The target is 7-carboxy-7-deazaguanine synthase.

Target sequence: MQLNICEIFYSLQGESSFTGLPCIFIRLSGCNLACSWCDTEYANTESHPMTIDQILKKTLSYNCNLVEITGGEPLLQDGTPVLISALLDKNYQVLLETNGSKSIKNISLDCIKIMDIKCPSSNESDSFLPENINFLTQQDEIKFVISSRKDYEFAKAIIDTKLRKISPKKIHLSPVFGQISPDAIAGWMIDDNLHARLSLQQHKIIWDPDKRGV

Starting minibinder sequence: NDDLDELLEELEELDEEEDEAEEEYQEKKAKTKNEKLRRELLEEYHKKAASYMKEEWKILIEYAEKMDQ

Structure prediction before any mutation:
């Protein structure tokens, strides 16, 4: 059983409720979307086949209990659910970052899903499978990457109509770094009394925004 | 604004249809302990809900486009 891996590295989580915690990142190669502001386009061209055992061995070398599977789009690979189960069997806390264009129905409920719902400015907002919302659990999180007022209004409409059962603590609005100021989004959230979390990409504050492997 | 109000009304109607589908599912589920039947009822409900949600998603995108105007 092999997966196509772009990189495996150890750093601090810069997003989600796990911001600031040491985290192992397993970035899978390949994505089915061409988002306007993708920071990880290199994941489409850098690929190294690795077996599940090779991935686990590398992961164990970091002596860290938190693992995020990300990419590209991890759910493009049929082996991703097997990798998730293998990591869970080793008692890792497992995060899966996905764009939600593939079903999460068969992903273990013990895996925390962080779903990046693409806003209209990405030109990929049509790619999301809305039925994925029905498979979310209380531990899962939603992320909206915002570059404009249009993106904010899209996110707000979804939050108000489809995410009423999701805790505001688990709903993240993240500014596109360099495209929109965080204070604009904060002002909109306050004016609208929107119950969600403004989430900054901590790693872009700590390190050079263009730095890879962090 | 009248166009935005119509879109929000359409979303509300679809949300009501989803709620009705969920209520029907819960009522049928409560009438049986047969696990095979309960799974079939859940799949039927998810299929109906997915249909309504896909329609709502198109409306949400249209709503965002009109807010940009």
């Amino acid at each position: 059983m092999q997966l196509n891996i772009c990189e495996i590295f150890y750093s601090l989580q810069g997003e989600s409720s796990f911001t600031g915690l040491p985290c192992i990142f397993i970035r899978l190669s390949g994505c089915n979307l061409a988002c306007s502001w993708c920071d990880t386009e290199y994941a489409n061209t850098e690929s190294h086949p690795m077996t599940i055992d090779q991935i686990l061995k590398k992961t164990l070398s970091y002596n860290c209990n938190l693992v995020e599977i990300t990419g590209g789009e991890p759910l493009l690979q049929d082996g991703t659910p097997v990798l998730i189960s293998a990591l869970l069997d080793k008692n890792y806390q497992v995060l899966l970052e996905t764009n939600g264009s593939k079903s999460i129905k068969n992903i273990s409920l013990d895996c925390i899903k962080i779903m990046d719902i693409k806003c209209p400015s990405s030109n990929e907002s049509d790619s999301f499978l809305p039925e994925n919302i029905n498979f979310l659990t209380q531990q899962d999180e939603i992320k909206f990457v915002i570059s404009s007022r249009k993106d904010y209004e899209f996110a707000k409409a979804i939050i108000d109509t489809k995410l009423r059962k999701i805790s505001p603590k688990k709903i993240h609005l993240s500014p596109v770094f360099g495209q929109i100021s965080p204070d604009a989004i904060a002002g909109w959230m306050i004016d609208d009394n929107l119950h969600a979390r403004l989430s900054l990409q901590q790693h872009k504050i700590i390190w050079d925004p263009d730095k890879r492997g962090v | 604004n009248d166009d935005l109000d119509e879109l929000l009304e359409e979303l509300e109607e679809l949300d009501e249809e989803e709620d009705e589908a969920e209520e029907e599912y819960q009522e049928k589920k409560a009438k049986t302990k047969n696990e095979k039947l309960r799974r079939e009822l859940l799949e039927e409900y998810h299929k109906k809900a997915a249909s309504y949600m896909k329609e709502e998603w198109k409306i949400l995108i249209e709503y965002a486009e009109k807010m940009d105007q």

All structures and outcomes here are computed predictions, not measurements.

## Positions 57 and 63

Binder Trp57 lies against target Ile117, Phe128, Pro130, Phe154 and Ile158 and hydrogen-bonds to the target's Ser125 backbone. Binder Tyr63 touches target Ala157. Would mutating tryptophan 57 to valine and tyrosine 63 to asparagine make the binder hold more firmly?

Prediction: No, far less firmly, with no reliable binding position. Valine probably cannot fill tryptophan's hydrophobic site, though either mutation could contribute.

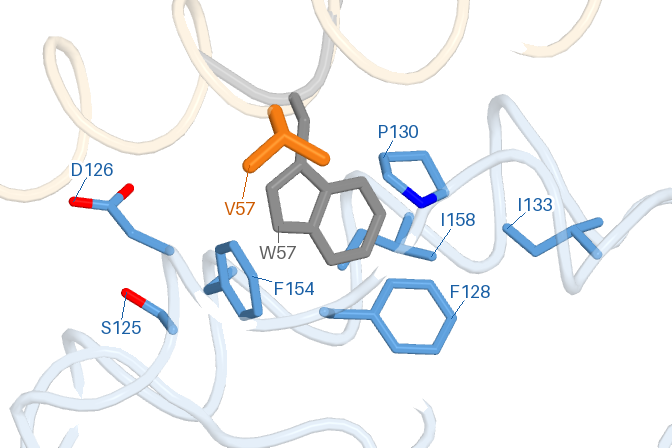
Tryptophan 57 (gray) to valine (orange), overlaid on the earlier pose, with target residues including Phe128 and Phe154 in blue. These views use one predicted model apiece and draw its polar contacts as dashes; the text goes by what most predictions agree on, which may be fewer bonds.

## Position 54

Binder Lys54 grazes target Pro130 and Glu131. Is lysine 54 to histidine deleterious to binding?

Prediction: No, it is advantageous, and this mutant becomes the reference, the best design so far. His54 rests on Pro130 and hydrogen-bonds to Glu131, so a compact polar ring seems to fit better than a flexible chain.

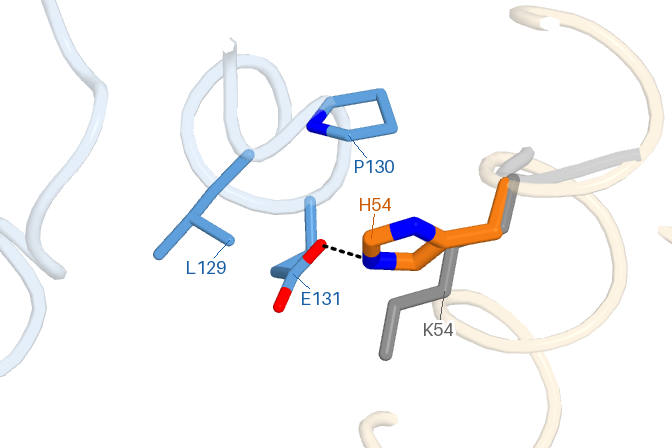
Lysine 54 to histidine, with target Leu129, Pro130 and Glu131.

## Position 7

Binder Leu7, in the first helix, makes no consistent target contact. What would you expect from leucine 7 to phenylalanine?

Prediction: Weaker binding, likely. Phe7 only brushes target Ala157. Some contacts form elsewhere, but binder Asp15 loses its salt bridge to target Arg164, and binder Met53 leaves target Ile133. The bulkier ring may shift the helices.

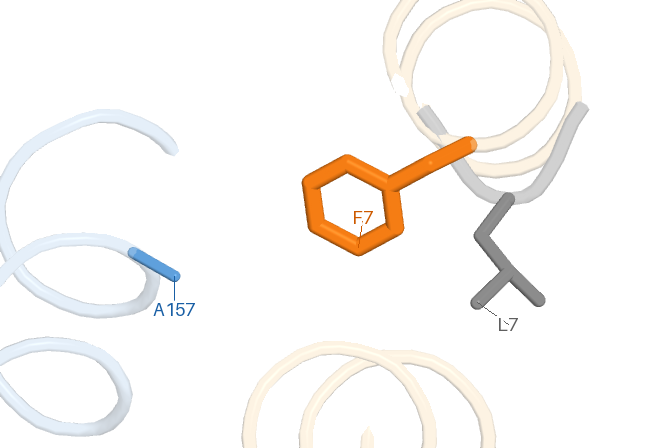
Leucine 7 to phenylalanine, with target Ala157.

## Positions 60 and 68

Binder Leu60 sits on target Ala157 and Ile158, and binder Asp68 on target Lys150. Would leucine 60 to alanine with aspartate 68 to serine change binding?

Prediction: Yes, binding is much weaker, and the mutant finds no dependable pose. Lost hydrophobic bulk at 60 is a plausible cause, but this pair cannot separate the effects.

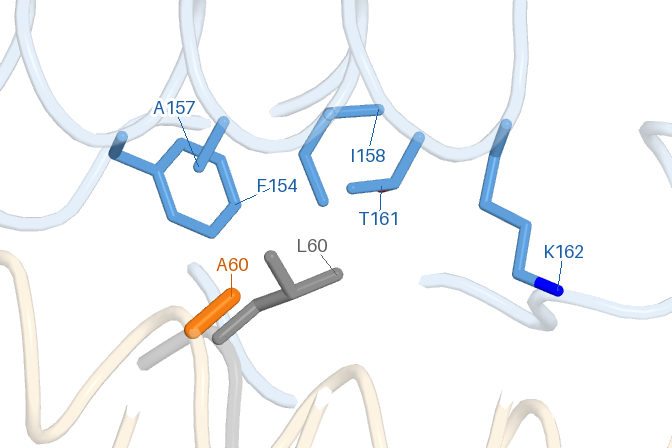
Leucine 60 to alanine, with target Phe154, Ala157 and Ile158.

## Positions 57 and 61

Binder Trp57 occupies its hydrophobic site, and nearby Ile61 contacts target Ser125, Asp126 and Phe154. Does a mutant with tryptophan 57 to glutamine and isoleucine 61 to glutamine outperform the reference?

Prediction: No, it underperforms badly and cannot be placed with confidence. Polar amides are probably poor cover for the nonpolar surface around Phe154.

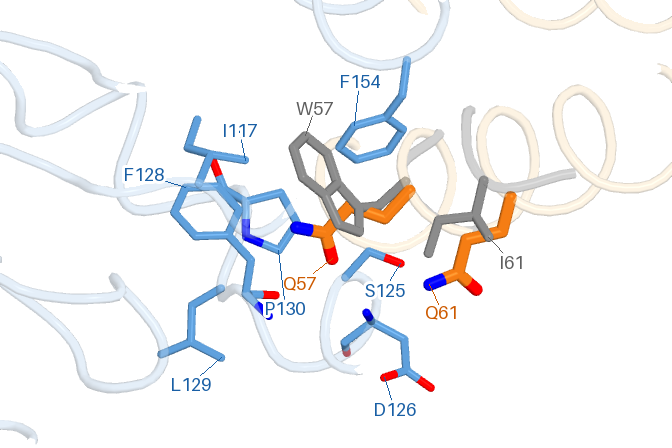
Tryptophan 57 and isoleucine 61 to glutamine, overlaid on the earlier pose, with target Ser125, Phe128 and Phe154.

## Position 61

Binder Ile61 spans target Ser125, Asp126 and Phe154. Would isoleucine 61 to lysine give a firmer hold?

Prediction: No, a looser one. Lys61 forms a salt bridge with Asp126 and still touches Phe154, but leaves Ser125. The charge pair apparently does not make up for isoleucine's branched, nonpolar fit.

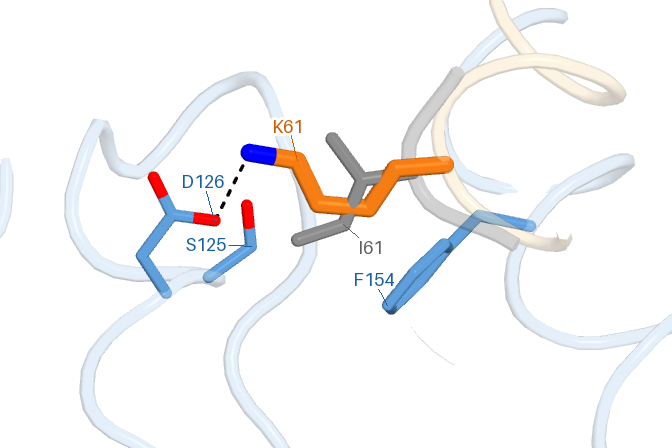
Isoleucine 61 to lysine, with target Ser125, Asp126 and Phe154.

## Positions 11 and 46

Binder Leu11 has no lasting target contact, while binder His46 leans on target Phe135. Is leucine 11 to isoleucine with histidine 46 to glutamate deleterious?

Prediction: No, the pair is advantageous, and both mutations enter the reference. Glu46 keeps the Phe135 contact and adds a salt bridge to target Lys105, while Ile11 skims target Thr161. The bridge may explain the gain, though neither mutation is tested alone.

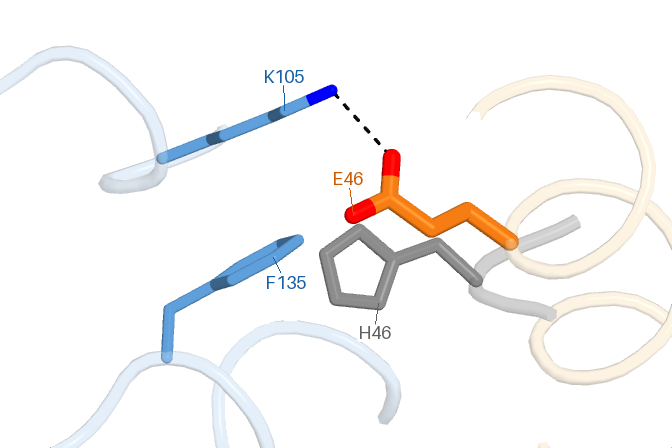
Histidine 46 to glutamate, with target Lys105 and Phe135.

## Positions 57 and 68

Binder Trp57 reaches across target Phe128, Pro130 and Phe154, and binder Asp68 meets target Lys150. What would you expect from tryptophan 57 to isoleucine with aspartate 68 to tryptophan?

Prediction: Much weaker binding, with no trustworthy pose. Like valine and glutamine, isoleucine lacks tryptophan's broad ring, so hydrophobicity alone may not suffice. The new bulk at 68 could also interfere.

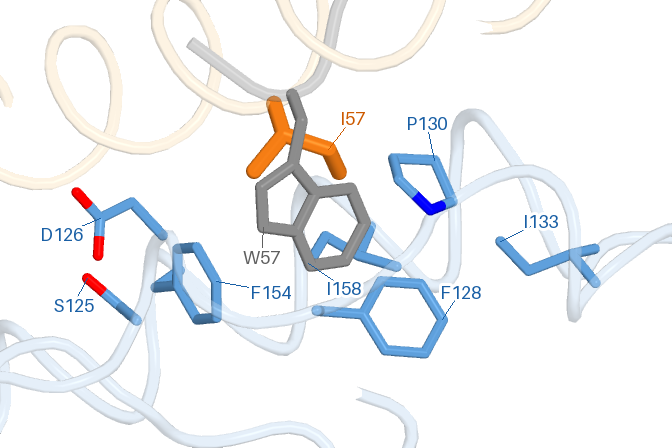
Tryptophan 57 to isoleucine, with target Phe128, Pro130, Phe154 and Ile158.

## Position 68

Binder Asp68 touches target Lys150. Would aspartate 68 to serine alone make the binder behave any differently?

Prediction: No, binding is essentially unchanged, and the reference keeps aspartate. Ser68 also touches Lys150, so the charge seems dispensable. This points toward Leu60 as the costly loss in the earlier pair.

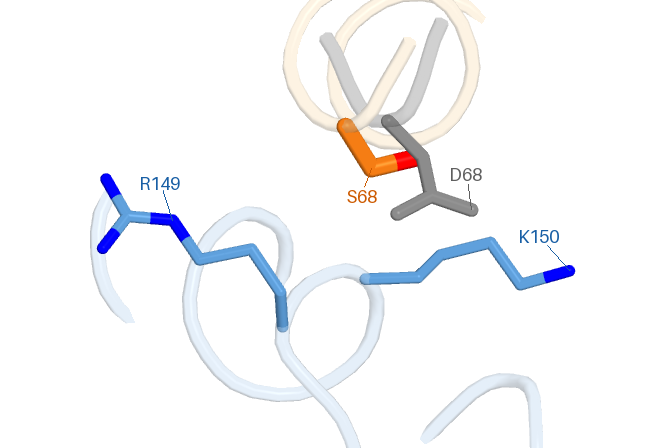
Aspartate 68 to serine, with target Arg149 and Lys150.

## Positions 11 and 50

Binder Ile11 lightly touches target Thr161, and binder Ala50 sits against target Glu131. Does isoleucine 11 to methionine with alanine 50 to leucine outperform the reference?

Prediction: No, it falls far short. Both positions keep their partners, but salt bridges from binder Glu18 to target Lys162 and binder Glu46 to target Lys105 disappear. Leucine may be too large here, although methionine could share the blame.

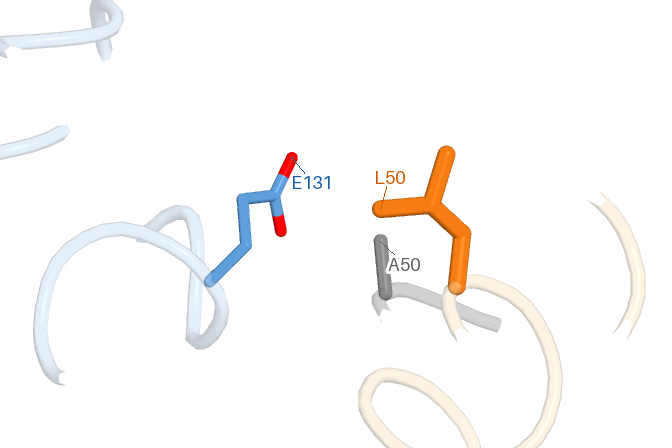
Alanine 50 to leucine, with target Glu131.

## Position 64

Binder Ala64 rests on target Phe154. Would alanine 64 to methionine tighten the binder's hold?

Prediction: No, it loosens it. Met64 still contacts Phe154, but binder Leu60 and Tyr63 lose target Ala157, and binder Ile61 loses target Asp126. Leu60 gains target Ile158, suggesting that the longer side chain nudges the helix out of place.

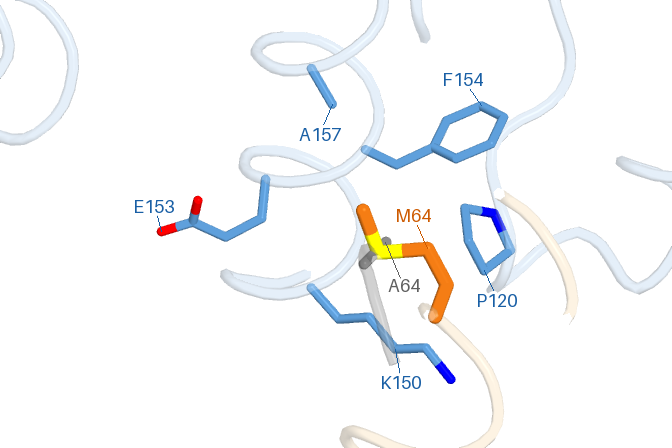
Alanine 64 to methionine, with target Lys150, Phe154 and Ala157.

## Position 65

Binder Glu65, in the second helix, forms a salt bridge with target Lys150. Is glutamate 65 to proline deleterious?

Prediction: Yes. Pro65 touches Lys150 without the bridge, and binder Ile61 slips off target Ser125 and Phe154. Proline cannot donate a backbone hydrogen bond, so it probably distorts the helix as well as removing the charge.

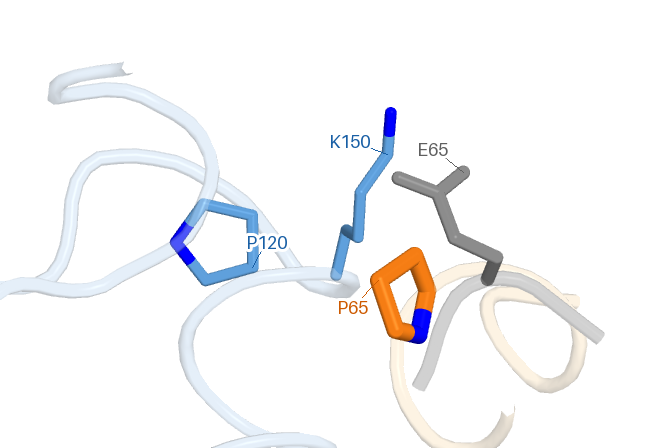
Glutamate 65 to proline, with target Pro120 and Lys150.

## Position 56

Binder Glu56 forms a salt bridge with target Lys162. What would you expect from glutamate 56 to glutamine?

Prediction: Stronger binding, probably, and this mutant is the new reference. Gln56 lies along Lys162 and hydrogen-bonds to it, while binder Leu60 gains contact with target Ile158. A neutral amide may be easier to bury beside the hydrophobic patch.

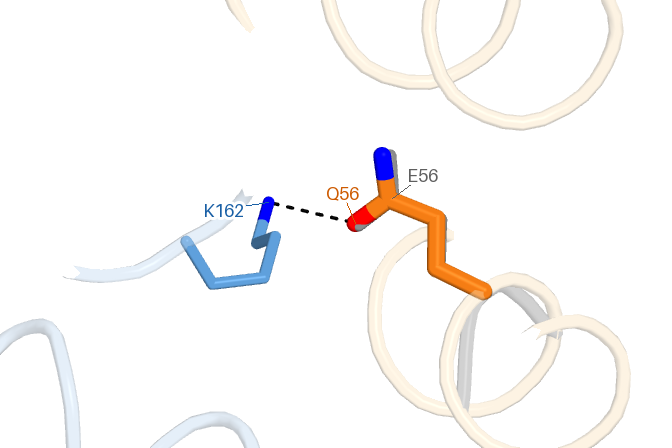
Glutamate 56 to glutamine, with target Lys162.

## Positions 67 and 68

Binder Met67 contacts target Glu153, and binder Asp68 contacts target Lys150. Would methionine 67 to alanine with aspartate 68 to serine alter binding?

Prediction: Yes, binding is stronger, and both mutations carry forward. Ala67 keeps Glu153, and Ser68 touches target Arg149 as well as Lys150. Serine alone was neutral earlier, so the alanine or the combination probably helps, perhaps by letting the helix end settle closer.

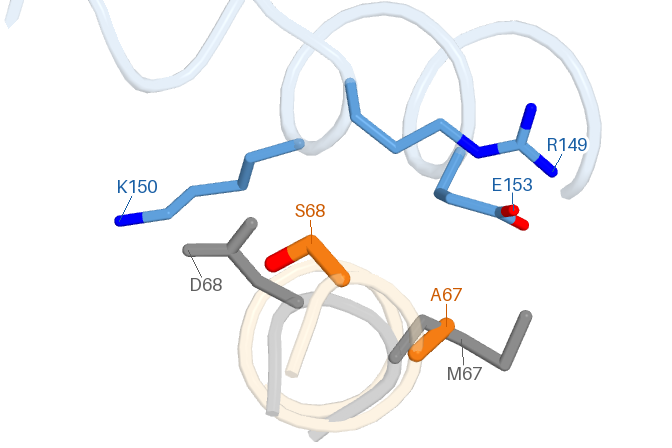
Methionine 67 to alanine and aspartate 68 to serine, with target Arg149, Lys150 and Glu153.

## Position 60

Binder Leu60 covers target Ala157 and Ile158. Does leucine 60 to alanine outperform the reference?

Prediction: No, it underperforms. Ala60 touches target Phe154 and Ile158 but gives up Ala157, and binder Ile61 loses target Asp126. Contacts gained elsewhere apparently cannot replace leucine's bulk.

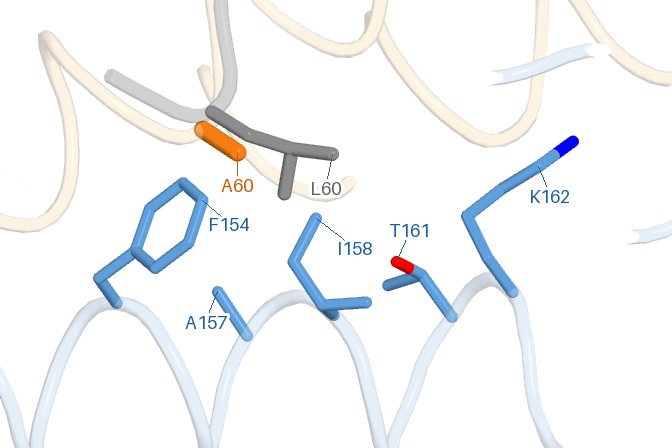
Leucine 60 to alanine, with target Phe154, Ala157 and Ile158.

## What the target wants

The best design, predicted to bind far better than the start, carries Ile11, Glu46, His54, Gln56, Ala67 and Ser68.

Final sequence: NDDLDELLEEIEELDEEEDEAEEEYQEKKAKTKNEKLRRELLEEYEKKAASYMHEQWKILIEYAEKASQ

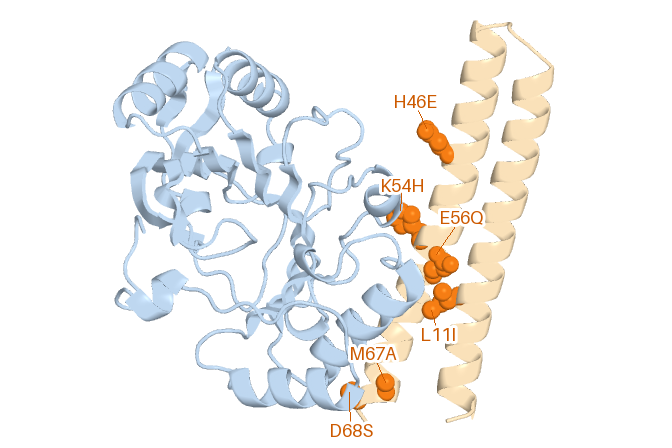
The final complex, with the target pale blue, the binder pale orange and changed side chains as orange spheres.

The predictions favor a binder whose second helix lays Trp57, Leu60 and Ile61 over the hydrophobic patch around target Phe154. A broad aromatic ring at 57 looks central, although it was only ever replaced alongside another mutation. Binder position 64 favors a small side chain, as 50 and 67 may, and serine suffices at 68.

Around that core, the predictions favor matched polar partners: binder His54 for target Glu131, neutral Gln56 for target Lys162, and glutamates at 46 and 65 for target Lys105 and Lys150. They disfavor shrinking the hydrophobic core, placing lysine at 61, adding bulk at 7 or 64, and putting proline at 65 in the binding helix.